Substitutions in a minibinder against a Microbulbifer LprI family protein

Our target is a lysozyme inhibitor LprI family protein from an unclassified Microbulbifer, possibly a single domain of it: MRNIFLVLFFLSGVVFASEEGGACSGMEHSGDLLCKGDTFVKPCDLGSNWGVTGCNYLRIVEAESELSSIYEKVLTQIENNESASKAKNEFMSAQEKWIEFKDSTCLFMDKSSIARGEWNEQYCILQMTKSRMEALKSYLAHLESLKCGSLECHKSAQW

We start from this 63-residue minibinder: MEELKKFISSMRDATKSLVLKASFMMVLDMLKNPDKSTPEEIEEGRRVMKSAVAEFEEEQARK

Predicted starting complex, target first:
């Protein structure tokens, strides 16, 4: 009964949103979120426990977007380096396995934690993603130094 | 309920906006945990979903 009510409640909201057309008439601009903020409160500005969950999701998707960007840069450098390109599949496989490892690890943290579940899972995802970004940044710096013939470049690529 | 979750998930995956992705993830979290939300949070969730869907439709119209 509660689940059916939530479905009907959310579906009616979708219909109304479509008819309103999402227009931002007469609104002051506050960057990219002004139109969204008129009927839409930013995730980090919500005052509820559910709002804290939303803010943490935003931090996670921001981190994952940055990780994806760094991953693509490393992949490009690997493809453009004759020696490194021989290990392209191993690099791609390592990332896929890391994603599986992160998901499993953070699900365990969620289900086994004595703390609140979504806090532990979200924190786990954020920390593991940041750690992986640092590893990929190190790979990127090393690969970029291989294109550089100066001693200064080699010093910056040291691990 | 599963159809609604799939609908929200498809928009989460399709949007290029990180704020919209987070907003759709918030809605999915509420739908997955229906007994953890207060009446105030449920109404908050409706407003977030409504505005996020409207912004998503506007995003799609620009393509």

Every structure and binding effect here comes from computation, and none has been measured.

The first round changes the binder by L18->G + E43->G, and predicted affinity falls. L18, in helix 2, lies against the target's E62 and S65, while E43, in helix 3, only grazes the target's F9. With the glycines, the binder cannot be placed reliably. Glycine removes side-chain packing and tends to loosen helices, so either substitution could be responsible.

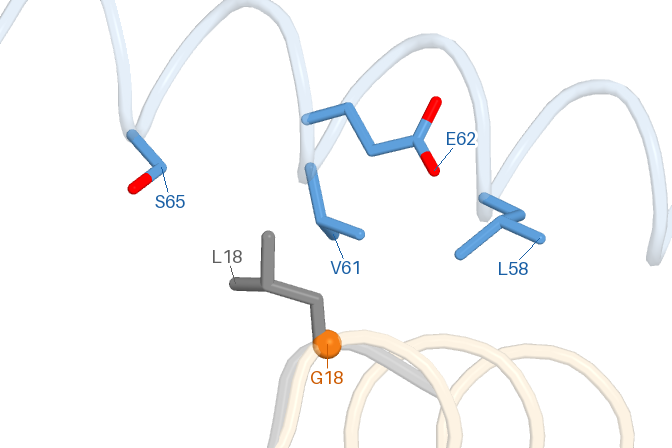
L18->G, overlaid on the earlier pose, with the old side chain gray, the new residue orange and target L58, V61, E62 and S65 blue. Each close-up shows one of several predicted models, with close polar atoms joined by dashes; only those that persist from model to model count as bonds in the text.

Next comes M25->V, a large predicted loss. Methionine reaches from helix 2 to the target's Y57 and V61, and with valine no dependable binding arrangement emerges. A short, branched side chain may be unable to span that distance.

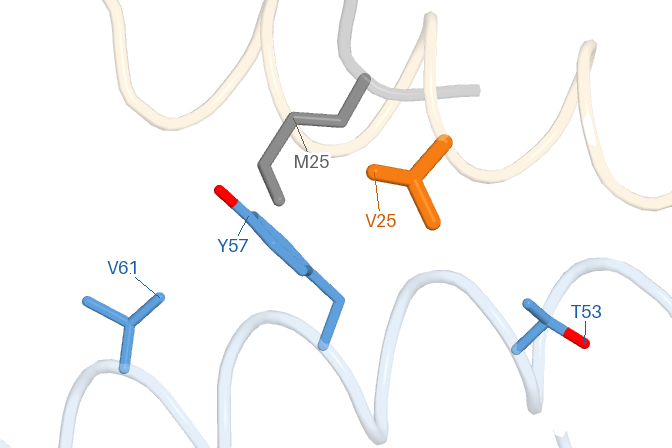
M25->V beside target T53, Y57 and V61.

With E44->L, the design ranks lower. This helix 3 glutamate rests on the target's L46 and W50 and hydrogen bonds to its S48. Leucine leaves the binder's placement uncertain. It could suit the hydrophobic neighbours, but its side chain cannot hydrogen bond, which suggests that the polar link matters.

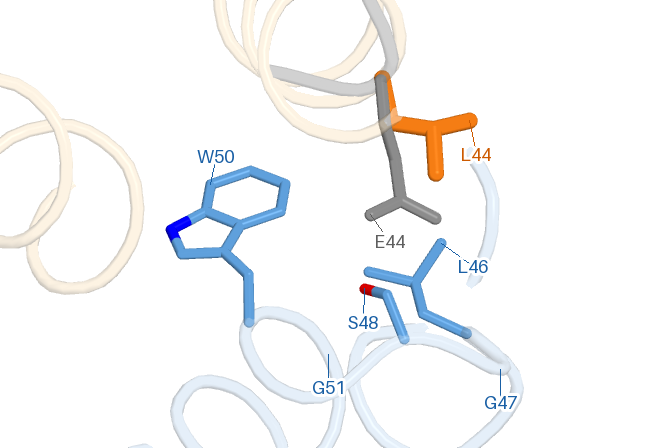
E44->L, overlaid on the earlier pose, with target L46, G47, S48, W50 and G51.

Round four, D35->K, leaves predicted affinity about the same. This loop residue gives up a salt bridge to the target's R2 and finds no lasting partner. The binder moves: its F7 meets target V7, its L18 meets target V61, and its E41 loses a hydrogen bond to the backbone of target W50. The salt bridge seems dispensable or compensated for. The starting sequence remains our working design.

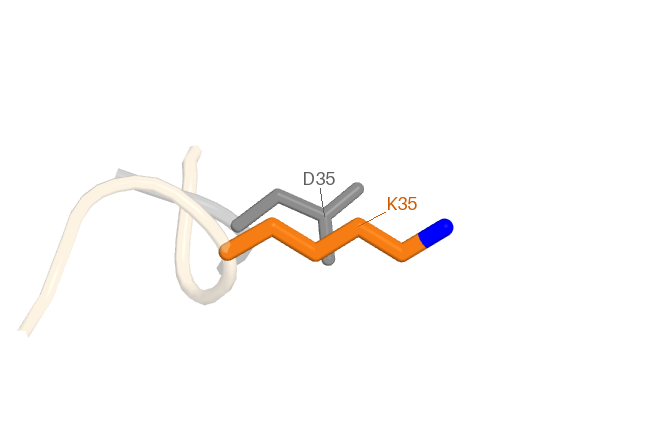
D35->K, with the old binder overlaid on the new pose and no target residue near enough to draw.

Now take V19->E. The modelled interface improves. Valine, in helix 2, touches only the target's F40, whereas glutamate also reaches K42 and P43 in the same target loop. As the binder resettles, its L18 trades target E62 and S65 for V61, which binder M25 releases. The longer side chain probably covers the loop better, and its negative charge may suit K42, though no salt bridge appears. E19 enters the working design.

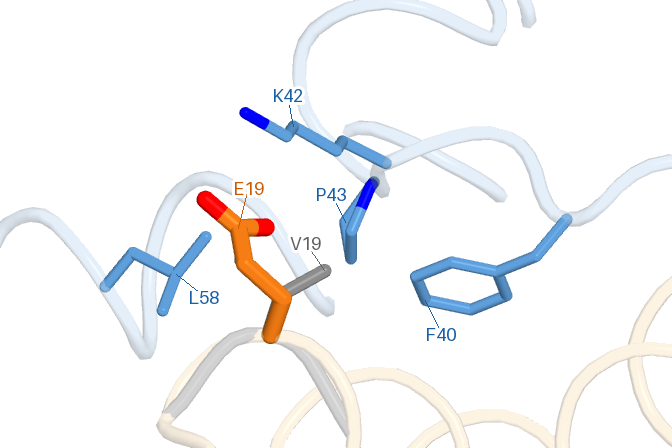
V19->E, with the old binder overlaid on the new pose, near target F40, K42, P43 and L58.

The pair L20->A + S23->L is expected to hurt. Both original residues touch the target's F40. Alanine makes no consistent contact, and the new leucine sits on target V41 and P43 instead. The binder shifts and picks up some packing elsewhere, but its E19, M26 and V48 lose target K42, P43 and L46, respectively. Withdrawing from F40 is a plausible cost, although we cannot separate the two substitutions.

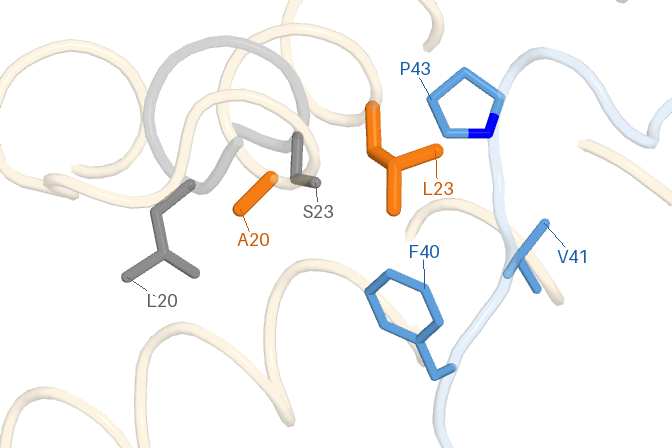
L20->A + S23->L beside target F40, V41 and P43.

In round seven, L18->K + S23->T, predicted affinity rises. Lysine keeps leucine's contact with the target's V61 and extends to its E62, while threonine stays on target F40 as serine did. In the adjusted pose, binder K21 gains target V61 and binder D29 gains target Y57, though binder M26 leaves target P43. Lysine's long stem and positive tip plausibly suit a valine beside a glutamate, but the credit belongs to the pair. We carry both forward.

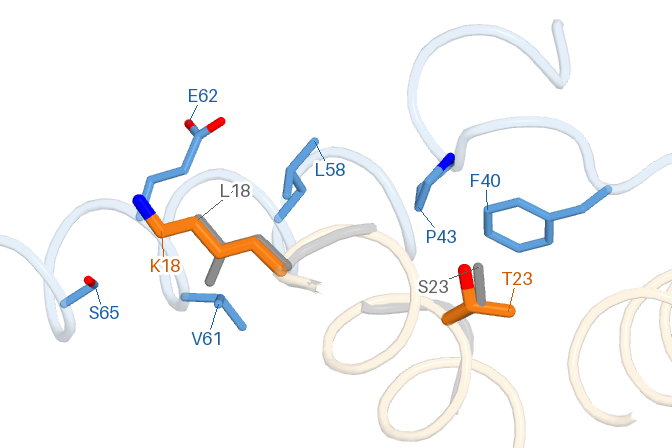
L18->K + S23->T, with the old binder overlaid on the new pose, near target F40, P43, L58, V61, E62 and S65.

S51->G ranks about level with the working design. Serine, in helix 3, leans on the target's F40, while glycine only skims target D38, T39 and F40. A shift brings binder F7 to target I4 and binder R47 to target L34, perhaps offsetting the lost packing. We keep serine.

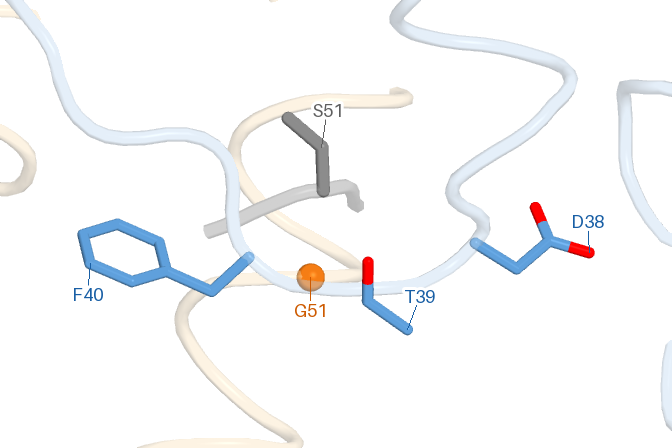
S51->G beside target D38, T39 and F40.

With A22->L, the modelled interface deteriorates sharply. Alanine tucks helix 2 against the target's Y57 and L58, and the leucine variant finds no convincing way to dock. The likely reason is that the two helices approach too closely here to admit a bulky side chain.

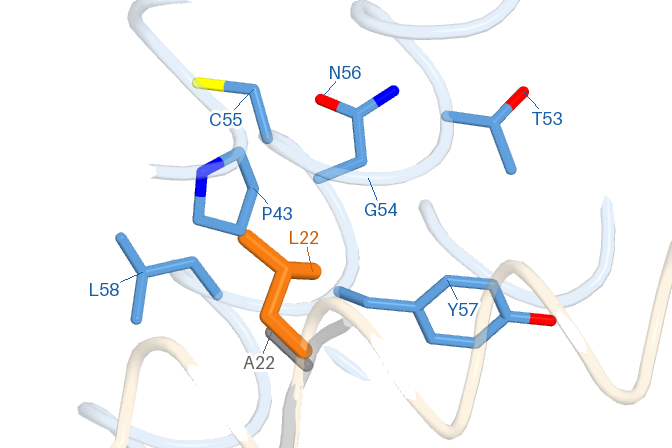
A22->L, overlaid on the earlier pose, with target P43, G54, Y57, L58 and their neighbours.

Round ten is E55->D, and predicted affinity falls steeply. Glutamate in helix 3 lies against the target's F40, which aspartate hardly reaches. The pose changes, separating binder S51 from target F40, binder E19 from target P43, and removing binder E41's packing against target W50. Since the charge is unchanged, side-chain length may be what counts, along with aspartate's weaker preference for helices.

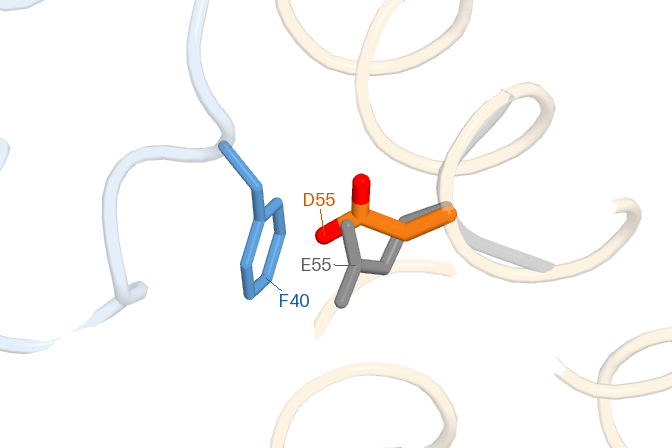
E55->D, with the old binder overlaid on the new pose, near target F40.

M1->L makes little predicted difference. At the binder's tip, methionine touches target V7, and leucine adds target N3. Other contacts appear, including a salt bridge from binder D35 to target R2, while binder S51 leaves target F40. Extra contacts evidently need not mean a better design, and methionine stays.

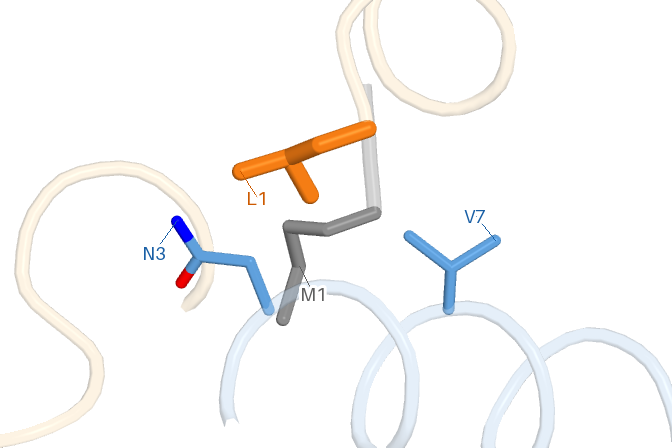
M1->L beside target N3 and V7.

Then R46->T brings a predicted gain. The helix 3 arginine merely brushes the target's F10 and S12, whereas threonine settles against its V15. The binder repositions, so its M26 reaches target T53 and its E41 makes a hydrogen bond to target N49 and a backbone hydrogen bond with target W50, although binder V48 leaves W50. A compact, uncharged residue may fit this largely hydrophobic stretch better and let the helix reseat. T46 joins the working design.

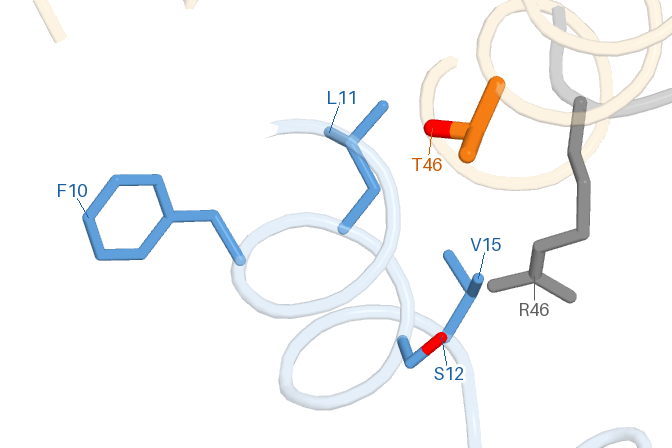
R46->T beside target F10, L11, S12 and V15.

M25->L ranks lower. Leucine touches the target's Y57 just as methionine does, so the local contact does not explain the result. Elsewhere, binder D29 loses its hydrogen bond to Y57, and binder E41 loses those to target N49 and W50. Together with the earlier valine, this suggests that methionine's flexible, unbranched shape matters beyond its hydrophobicity.

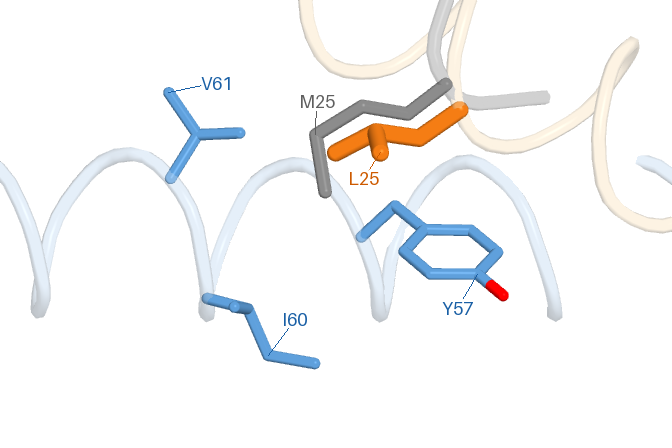
M25->L beside target Y57, I60 and V61.

In round fourteen, E19->R is expected to hurt badly. Glutamate lies across the target's F40, K42 and P43, and with arginine the model cannot settle on a trustworthy complex. A positive charge near K42, the extra bulk, or both could be at fault.

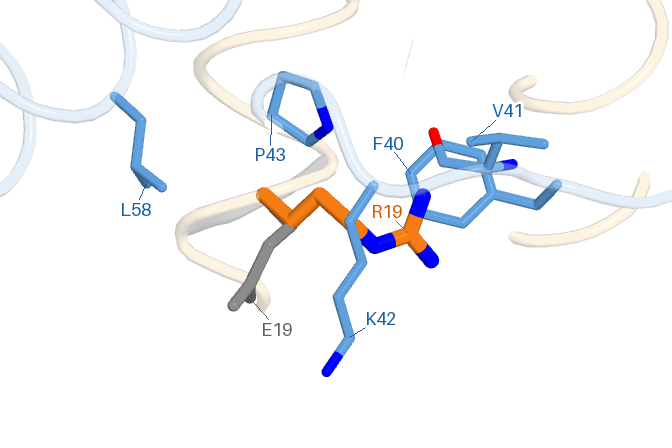
E19->R, overlaid on the earlier pose, with target F40, V41, K42, P43 and L58.

At the same position, E19->S gives a large predicted loss. Serine keeps the target's F40 but not its K42 or P43, and binder K18 picks up target E62 as the pose moves. Valine and serine appear too short to cover this loop, while arginine is long but positive, so glutamate seems to offer the useful combination of reach and charge.

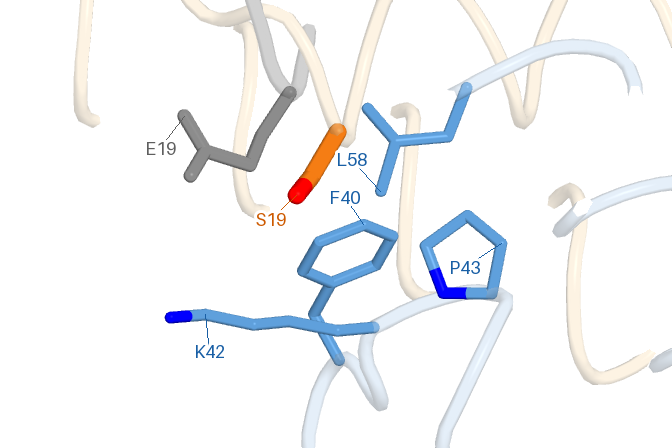
E19->S beside target F40, K42, P43 and L58.

With T23->I, predicted affinity drops a long way. Isoleucine retains threonine's contact with the target's F40 and adds its P43. But the binder shifts, its E19 leaves target K42, and its E41 loses the backbone hydrogen bond with target W50. The earlier variant with leucine here also parted E19 from K42, so larger hydrophobic residues may crowd this loop.

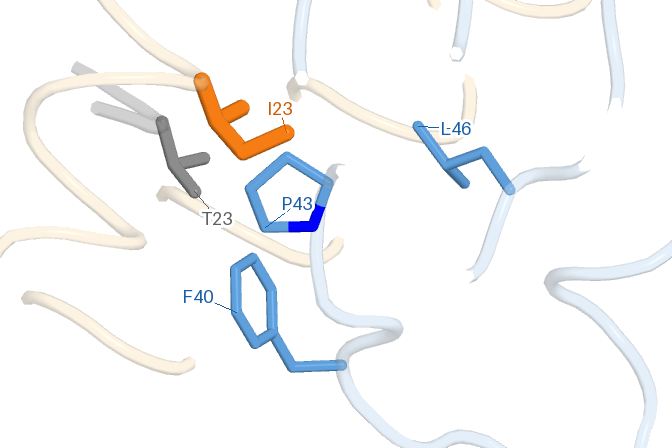
T23->I beside target F40, P43 and L46.

Round seventeen, A22->I + T23->V, ranks far lower. Where alanine meets the target's Y57 and L58 and threonine meets its F40, we now have no credible placement. Crowding at binder position 22 would agree with the leucine result there, but valine also removes threonine's hydroxyl, and neither effect is isolated.

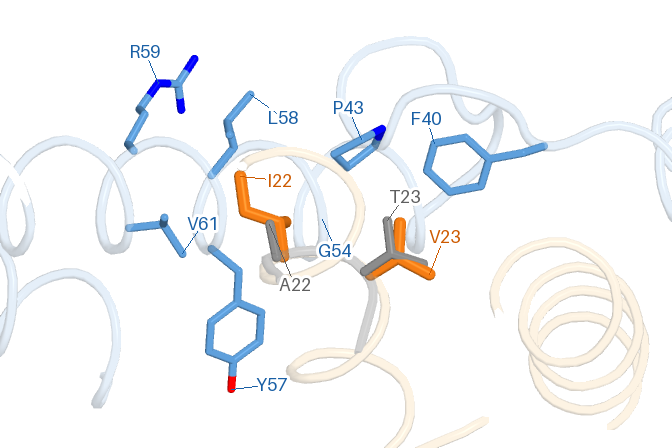
A22->I + T23->V, overlaid on the earlier pose, with target F40, P43, G54, Y57, L58 and their neighbours.

The best design overall carries L18->K + V19->E + S23->T + R46->T. It ranks far higher than the start, and its interface is predicted with confidence.

Here is its sequence: MEELKKFISSMRDATKSKELKATFMMVLDMLKNPDKSTPEEIEEGTRVMKSAVAEFEEEQARK

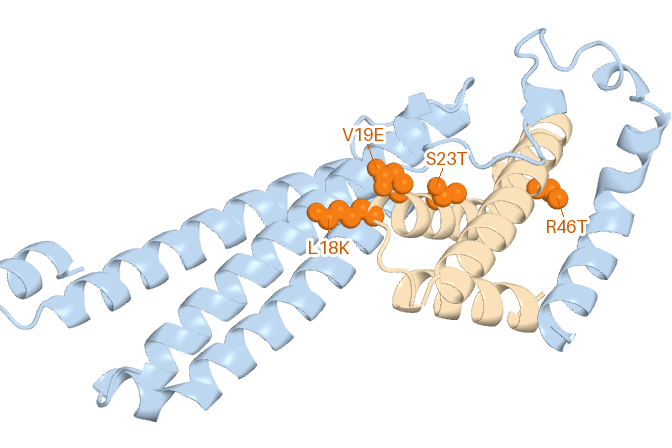
The whole final complex, with the target pale blue, the binder pale orange and the side chains changed from the start as orange spheres.

So what does this target want? The predictions favor an interface carried by binder helices 2 and 3. Around the target's F40, they favor binder L20, T23, S51, A52 and a full-length glutamate at 55, with E19 stretching on to target K42 and P43. Against the target's Y57 and L58 they favor a small alanine at binder position 22, with flexible M25 and hydrogen-bonding D29 also meeting Y57.

Near the target's W50, binder M26 and M30 supply hydrophobic packing, though neither was varied, while binder E41 and E44 hydrogen bond to target N49 and S48, respectively. The predictions also favor compact threonine at binder position 46, facing target V15, and lysine at 18, facing target V61, the latter tested only together with T23. On the binder, they argue against bulk at 22 or 23, branched replacements at 25, short or positive residues at 19, leucine at 44 and a shortened side chain at 55.